# Side-chain swaps in a minibinder against a DUF6378 protein

The target is a DUF6378 domain-containing protein, possibly just one domain of it. Its site is helical and mixes aromatic and aliphatic side chains with charged ones.

Target sequence: MDSLPTILEAAASIVDSDREKTYGHPAKNLETIADFWTAWLRARGFNRLDGEGLTFEDVACMMNLLKVARLANDPAHRDSQIDACGYMRLLERCQTVSKDVSKGVK

Starting binder, 85 residues: DKEEVIELLDELIELLEEAKEKREEDSDDDFRGFMDSDMLDFFIDQAEDIKETFKKAKDKVDKKIAKALKKLIKAFKELVKKFMD

Predicted complex (target, then binder):
Amino acid sequence: MDSLPTILEAAASIVDSDREKTYGHPAKNLETIADFWTAWLRARGFNRLDGEGLTFEDVACMMNLLKVARLANDPAHRDSQIDACGYMRLLERCQTVSKDVSKGVK
Amino acid sequence: DKEEVIELLDELIELLEEAKEKREEDSDDDFRGFMDSDMLDFFIDQAEDIKETFKKAKDKVDKKIAKALKKLIKAFKELVKKFMD
């Protein structure tokens, strides 16, 4: 079937697929990028007043901003629309995992 | 040490450039999130900035910071390799 899925369906297929098990937990991947971006920002002299680094939430939001920036140049760019939906779904999933770990301690 | 951190960053940059070339040659990719061509360019620039800071801004590097950064660079290299496959 050649019919196009909605961007929501396409993003869910990418983010929620069984292939996620092959790539590992998304929170771990986002945290690695967050640590790398934190190191980069500190090398450029940017530090939070509290000394904290970036979070996986920061990464997901900043990746989404990149896709919005591409849409500003080409609003019909479907892959960017899909990726923007995907990052917000990935953010939600990572927050769900984080909350489950916290409650599991209790 | 400073020299080992710079060497690891050079290796990371080479890996990122290789990933970028594969993305440009292979237009078919199931997962595009973190490793599309624009992000690979951004990661390269970020690694260059960190490398230049180590070369210029610090005459000596705290061994604890260098050790932590080496672990991070190795973890990030593994992430890049994972998305190249």
């Amino acid at each position: 079937m050649d019919s196009l899925p909605t961007i929501l369906e396409a993003a869910a297929s990418i983010v929620d697929s069984d292939r996620e098990k092959t790539y590992g937990h998304p929170a771990k991947n986002l945290e690695t990028i967050a640590d790398f971006w934190t190191a980069w920002l500190r090398a450029r002299g940017f530090n939070r007043l509290d000394g904290e680094g970036l979070t996986f939430e920061d990464v997901a939001c900043m990746m989404n901003l990149l896709k919005v920036a591409r849409l500003a140049n080409d609003p019909a760019h479907r892959d960017s629309q899909i990726d923007a939906c995907g990052y917000m779904r990935l953010l939600e999933r990572c927050q769900t995992v984080s909350k489950d770990v916290s409650k599991g301690v209790k | 040490d400073k020299e080992e951190v710079i060497e690891l960053l050079d290796e990371l940059i080479e890996l990122l450039e290789e990933a970028k070339e594969k993305r440009e040659e292979d237009s078919d990719d199931d997962f595009r999130g973190f490793m599309d061509s624009d992000m690979l360019d951004f990661f390269i620039d970020q690694a260059e900035d960190i490398k230049e800071t180590f070369k210029k801004a610090k005459d000596k590097v705290d061994k604890k910071i260098a050790k932590a950064l080496k672990k991070l660079i190795k973890a990030f290299k593994e992430l890049v390799k994972k998305f190249m496959d």

All structures and binding changes here are computed predictions, not experimental observations. Each step is compared with the reference, the best design so far, which changes only where stated. Swaps always refer to the binder.

## Step 1: p.Asp30Gly/p.Ala47Met

What happens when loop Asp30 becomes glycine and Ala47, in helix 2, methionine?

Result: The variant is a poorer predicted binder, with no reliable pose. Glycine cannot keep Asp30's salt bridge to target Arg19, and methionine adds bulk where alanine grazed target Phe36. Either could be responsible.

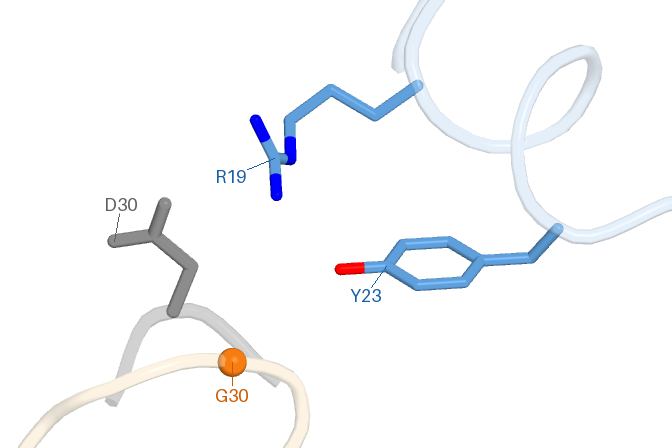
p.Asp30Gly near target Arg19 and Tyr23, overlaid on the earlier pose, with the old side chain gray, the new orange and target residues blue. Each close-up shows one of several predicted models, with close polar atoms joined by dashes; a bond that most other predictions lack is treated as absent in the text.

## Step 2: p.Asp30Val/p.Met39Ile

How do branched side chains fare at loop position 30 and helix 2 position 39?

Result: They are predicted to impair binding severely, leaving the pose uncertain. Valine lacks the charge to pair with target Arg19. Isoleucine may fit poorly where flexible Met39 lay against target Trp37, Met63 and Leu66.

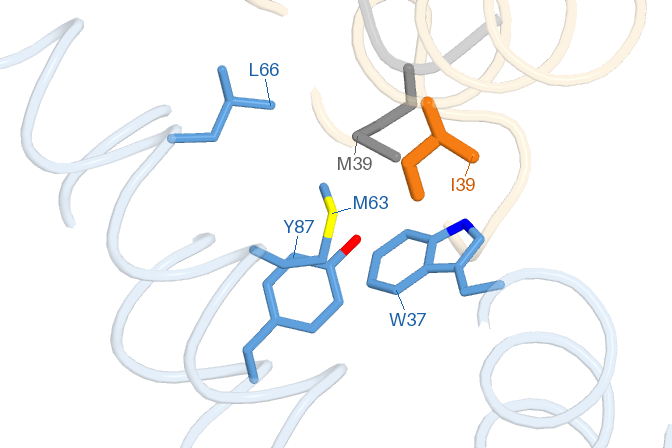
p.Met39Ile with target Trp37, Met63, Leu66 and Tyr87.

## Step 3: p.Asp36Glu/p.Phe76Leu

What follows from a longer acid in the loop and leucine in helix 3?

Result: The pair is computed to be unfavorable, and its placement is unreliable. Asp36 formed salt bridges with target Lys67 and Arg70, while Phe76 rested on target Thr32 and Phe36. Altered reach or the missing ring could matter.

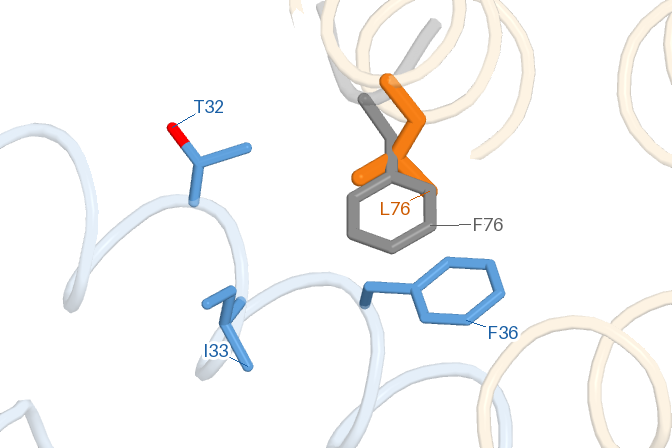
p.Phe76Leu overlaid on the earlier pose, beside target Thr32, Ile33 and Phe36.

## Step 4: p.Phe43Tyr/p.Ala57Lys

What does a hydroxyl on helix 2's Phe43 do, together with lysine at loop position 57?

Result: This design is a better predicted binder and becomes the reference. Phe43 touched target Ile33, Phe36 and Trp37, whereas tyrosine keeps only Trp37. Position 57 makes no lasting contact before or after, so the contacts leave the gain unexplained.

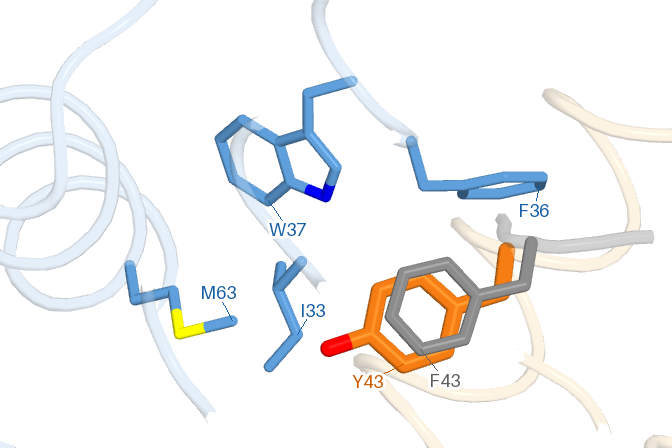
p.Phe43Tyr with target Ile33, Phe36, Trp37 and Met63.

## Step 5: p.Arg32Lys

Does it matter which basic residue occupies loop position 32?

Result: The swap is predicted to be tolerated, with little change. Neither side chain engages the target steadily, which may explain this, although binder Phe34 loses touch with target Leu90.

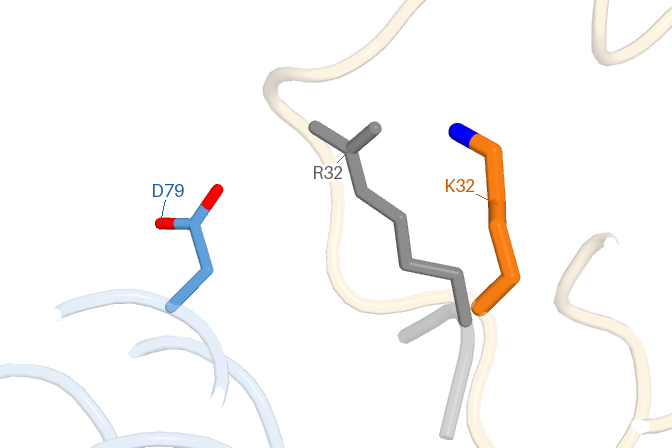
p.Arg32Lys near target Asp79.

## Step 6: p.Phe76Ala

What if Phe76 in helix 3 shrinks to alanine?

Result: This is predicted to be highly damaging, and no dependable pose emerges. The ring lay against target Ile33 and Phe36, and a methyl group probably cannot fill that hydrophobic space.

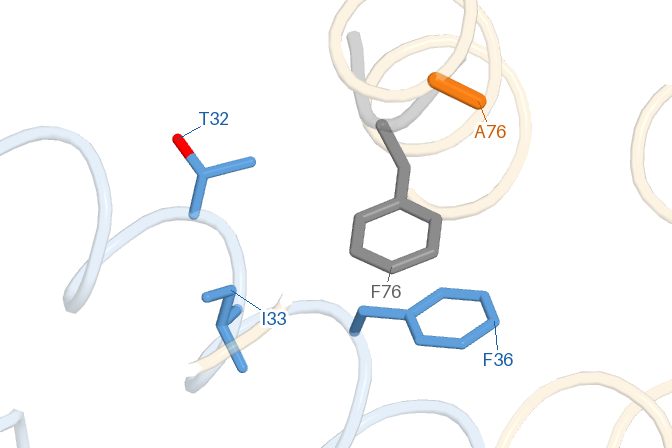
p.Phe76Ala overlaid on the earlier pose, beside target Thr32, Ile33 and Phe36.

## Step 7: p.Leu72Met

How does methionine compare with Leu72 in helix 3?

Result: It ranks about level with the reference. Both side chains meet target Asp35 and Phe36, suggesting that either nonpolar shape serves.

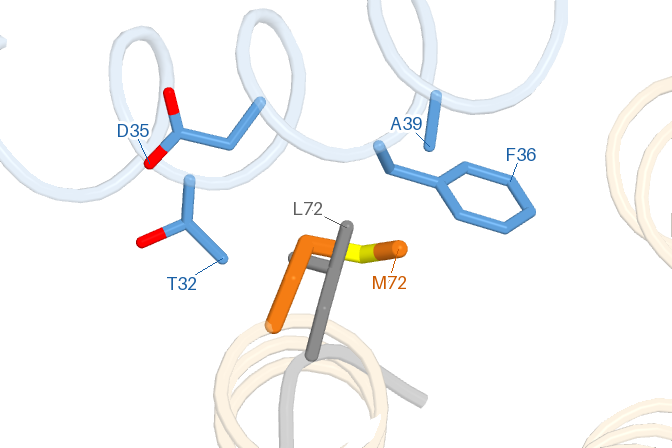
p.Leu72Met with target Thr32, Asp35, Phe36 and Ala39.

## Step 8: p.Asp29Glu/p.Gln46Leu

What comes of lengthening loop Asp29 and putting leucine at 46 in helix 2?

Result: The variant ranks far lower, without a trustworthy pose. Asp29 had no stable contact, while Gln46 lay against target Phe36, Trp37 and Trp40. Losing its polar amide is the likelier cause, though unproven.

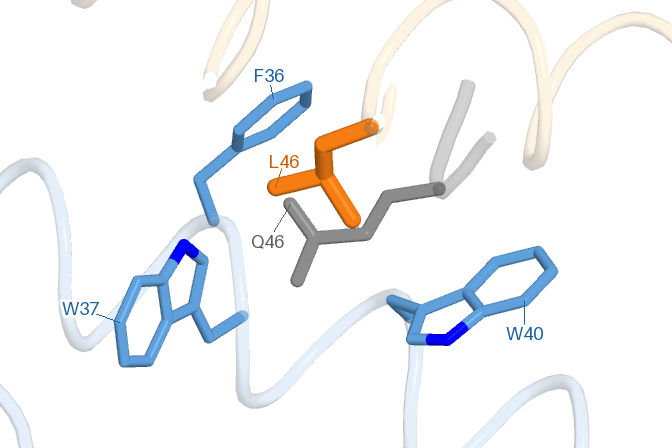
p.Gln46Leu with target Phe36, Trp37 and Trp40.

## Step 9: p.Leu72Ile/p.Phe76Tyr

How does helix 3 respond to isoleucine at 72 and tyrosine at 76?

Result: Together they are predicted to impair binding. Ile72 still meets target Asp35 and Phe36, but Tyr76 keeps Phe36 while losing Ile33. Further away, binder Asp30 loses its salt bridge to target Arg19, hinting at a shifted fit.

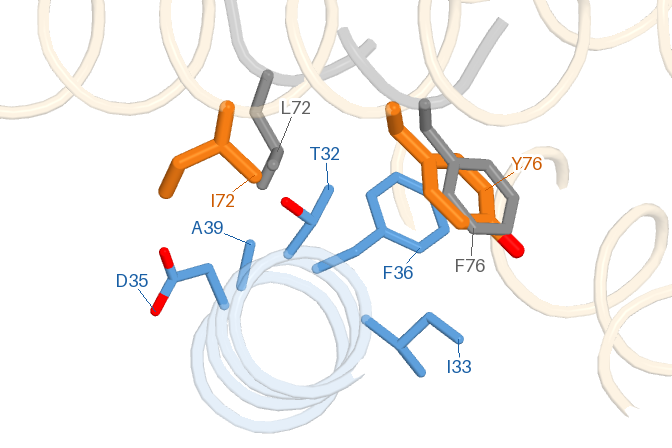
p.Leu72Ile/p.Phe76Tyr with target Thr32, Ile33, Asp35, Phe36 and Ala39.

## Step 10: p.Asp38Gly/p.Gln46Met

What do glycine at 38 and methionine at 46 do in helix 2?

Result: The combination is computed to be unfavorable. Met46 retains glutamine's aromatic neighbors, but Gly38 gives up a salt bridge to target Arg70 and may loosen the helix. Binder Met39 and Phe42 also lose contact with target Trp37.

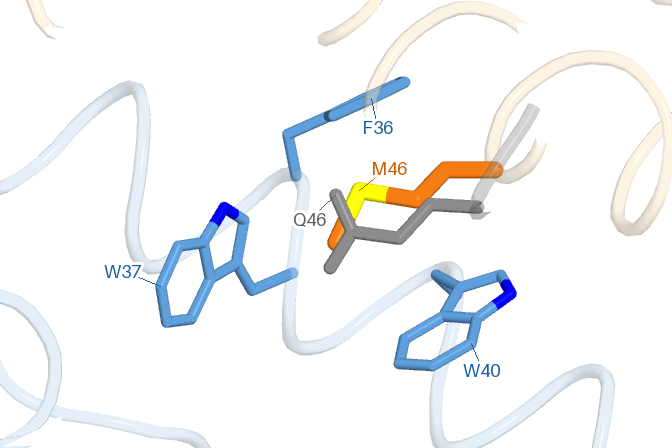
p.Gln46Met with target Phe36, Trp37 and Trp40.

## Step 11: p.Gly33Leu/p.Asp45Phe

What is the effect of hydrophobic side chains at loop position 33 and helix 2 position 45?

Result: They are predicted to improve binding, giving a new reference. Leu33 keeps glycine's backbone hydrogen bond to target Tyr87 and adds packing against target Ile14, Asp83, Gly86, Tyr87 and Leu90. Phe45 reaches target Trp40, where aspartate had no steady partner. Binder Arg32 also gains a salt bridge to target Asp83. Burying more nonpolar surface plausibly helps, but neither swap is tested alone.

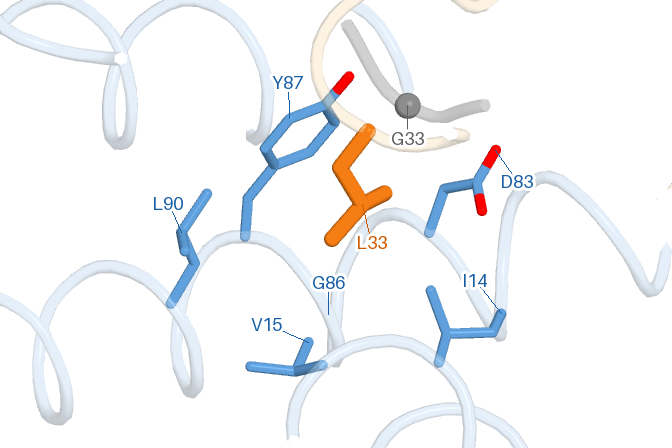
p.Gly33Leu with target Ile14, Val15, Asp83, Gly86, Tyr87 and Leu90.

## Step 12: p.Arg32Phe/p.Phe76Tyr

How do phenylalanine at loop position 32 and tyrosine at 76 in helix 3 fare?

Result: This design is a poorer predicted binder. Arg32 now touched target Ile14 and paired with Asp79 and Asp83, whereas phenylalanine only leans on Glu20. Tyr76 keeps target Thr32 and Phe36 and adds Ile33. The lost charge pairing is a plausible cause, though the hydroxyl may contribute.

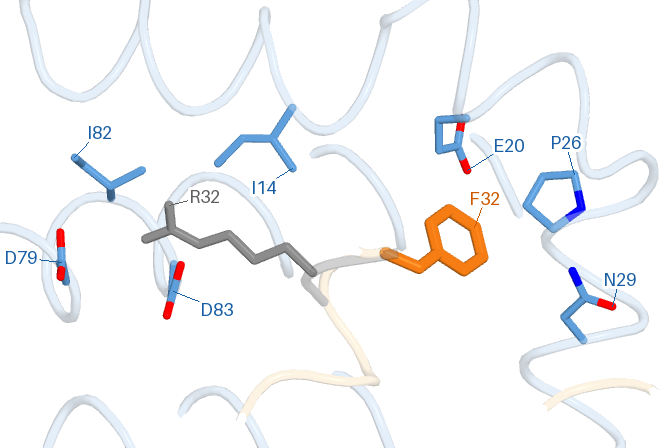
p.Arg32Phe with target Ile14, Glu20, Asp79 and Asp83.

## Step 13: p.Phe45Met/p.Lys82His

What changes with methionine at 45 in helix 2 and histidine at 82 in helix 3?

Result: The pair is computed to be roughly neutral. Met45 still covers target Trp40, and His82 replaces lysine against target Tyr23, so both positions appear to allow some variety.

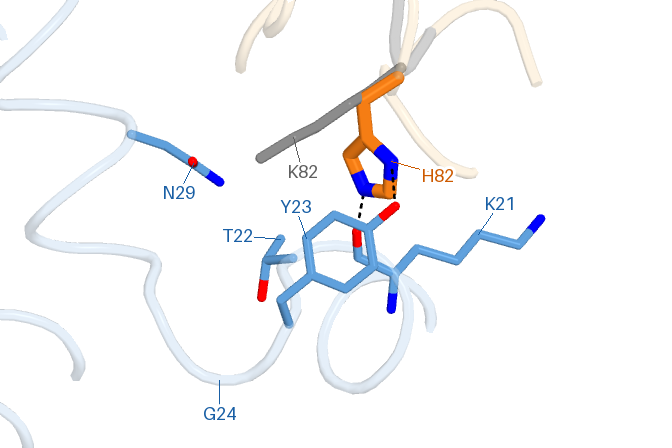
p.Lys82His with target Tyr23 and nearby Lys21, Thr22, Gly24 and Asn29.

## Step 14: p.Phe31Ile/p.Leu79Ser

What if loop Phe31 becomes isoleucine and Leu79, in helix 3, serine?

Result: The design ranks lower. Ile31 preserves the contact with target Tyr23, but Ser79 loses leucine's packing on target Asn29, Thr32 and Ile33. Small, polar serine probably leaves that patch uncovered.

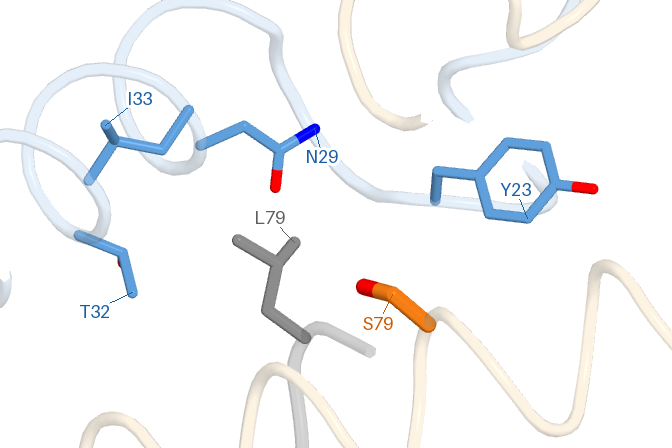
p.Leu79Ser with target Tyr23, Asn29, Thr32 and Ile33.

## Step 15: p.Ile50Met

How does methionine compare with Ile50 in helix 2?

Result: The swap is predicted to be advantageous and is carried into the reference. Methionine keeps target Phe36 and Trp40 and trades Ala43 for Ala39, while binder Asp29 gains contact with target Ile14. An unbranched chain may settle more easily against the rings.

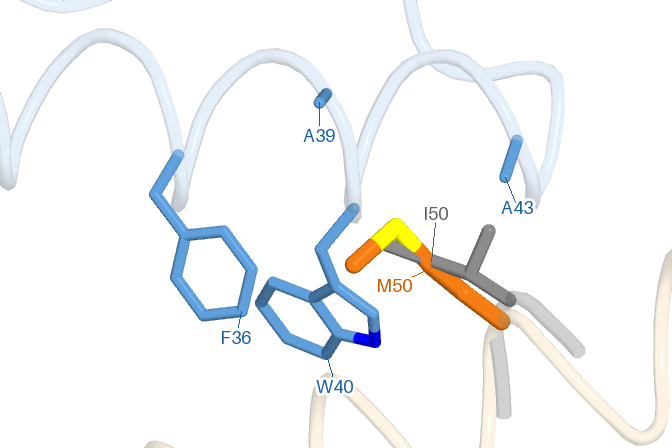
p.Ile50Met with target Phe36, Ala39, Trp40 and Ala43.

## Step 16: p.Gln46Met/p.Leu79Met

What do methionines at 46 in helix 2 and 79 in helix 3 do together?

Result: They are computed to be unfavorable. Met46 still meets target Phe36, Trp37 and Trp40, and Met79 still meets Asn29, Thr32 and Ile33. Nearby, binder Phe42 loses target Trp40 and binder Tyr43 loses Phe36, suggesting disturbed packing.

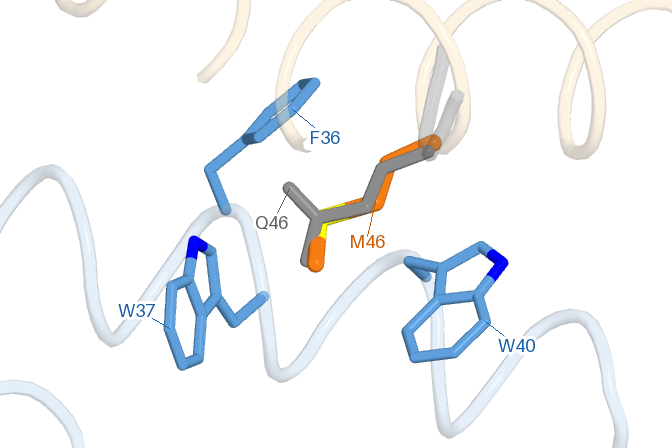
p.Gln46Met with target Phe36, Trp37 and Trp40.

## Step 17: p.Asp30Ser/p.Leu79Met

How does serine at loop position 30 combine with methionine at 79 in helix 3?

Result: Predicted binding is impaired. Met79 keeps leucine's partners, while Ser30 replaces the salt bridge to target Arg19 with a hydrogen bond. A neutral hydroxyl may hold arginine less well, although Met79 could share the blame.

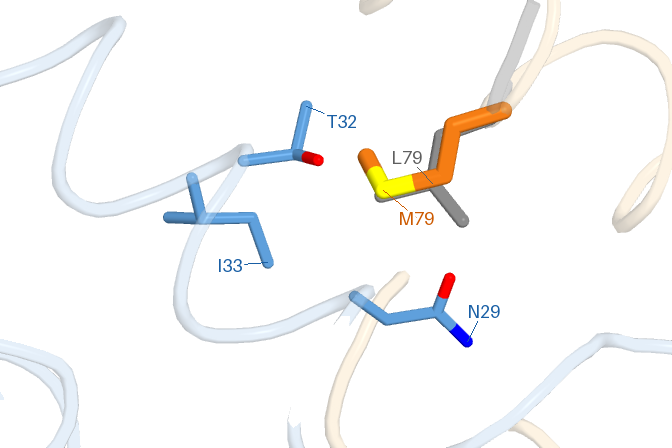
p.Leu79Met with target Asn29, Thr32 and Ile33.

## Step 18: p.Gln46Met

What does methionine at 46 in helix 2 do alone?

Result: The swap is predicted to be damaging. Target Phe36, Trp37 and Trp40 all stay in contact, so the packing partners do not explain it. Glutamine's amide may matter, since it hydrogen-bonds to Trp37 in some models, including the start.

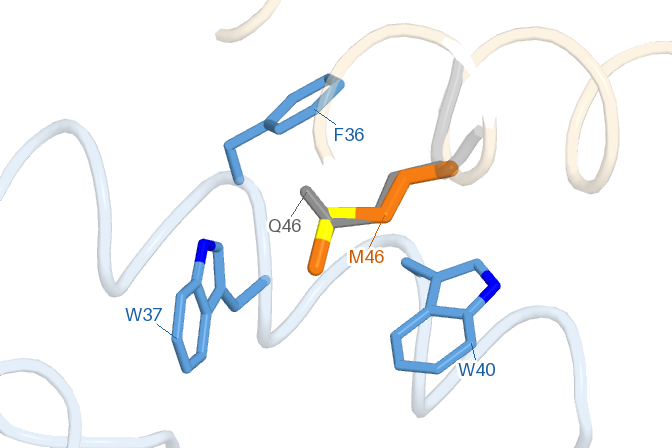
p.Gln46Met with target Phe36, Trp37 and Trp40.

## The final design

The best design, from step 15, carries p.Gly33Leu/p.Phe43Tyr/p.Asp45Phe/p.Ile50Met/p.Ala57Lys. It is a far better predicted binder than the start, with a confidently modelled interface.

Final sequence: DKEEVIELLDELIELLEEAKEKREEDSDDDFRLFMDSDMLDFYIFQAEDMKETFKKKKDKVDKKIAKALKKLIKAFKELVKKFMD

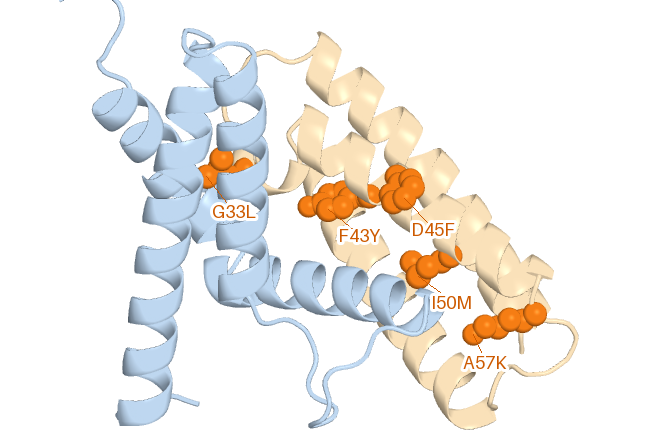
The final complex, with the target pale blue, the binder pale orange and side chains that differ from the start as orange spheres.

## What this target wants

The predictions favor nonpolar cover over target Phe36, Trp37 and Trp40, supplied by binder Met39, Phe42, Tyr43, Met50 and phenylalanine or methionine at 45, with polar Gln46 among them. In helix 3, they favor Phe76 and Leu79 over target Thr32 and Ile33, and accept leucine or methionine at 72.

In the binder's loop, the favored arrangement puts Leu33 and Phe34 against the hydrophobic patch around target Ile14, Leu30, Tyr87 and Leu90. Complementary charges surround this packing: binder Asp30 faces target Arg19, binder Arg32 faces Asp79 and Asp83, and binder Asp36 and Asp38 face the Lys67 and Arg70 patch.

The clearest things to avoid are alanine at 76 and methionine at 46, each predicted to be damaging alone. Removing charge at 30, 32 or 38, placing tyrosine at 76 and replacing Leu79 also look unfavorable, though that evidence comes only from paired swaps.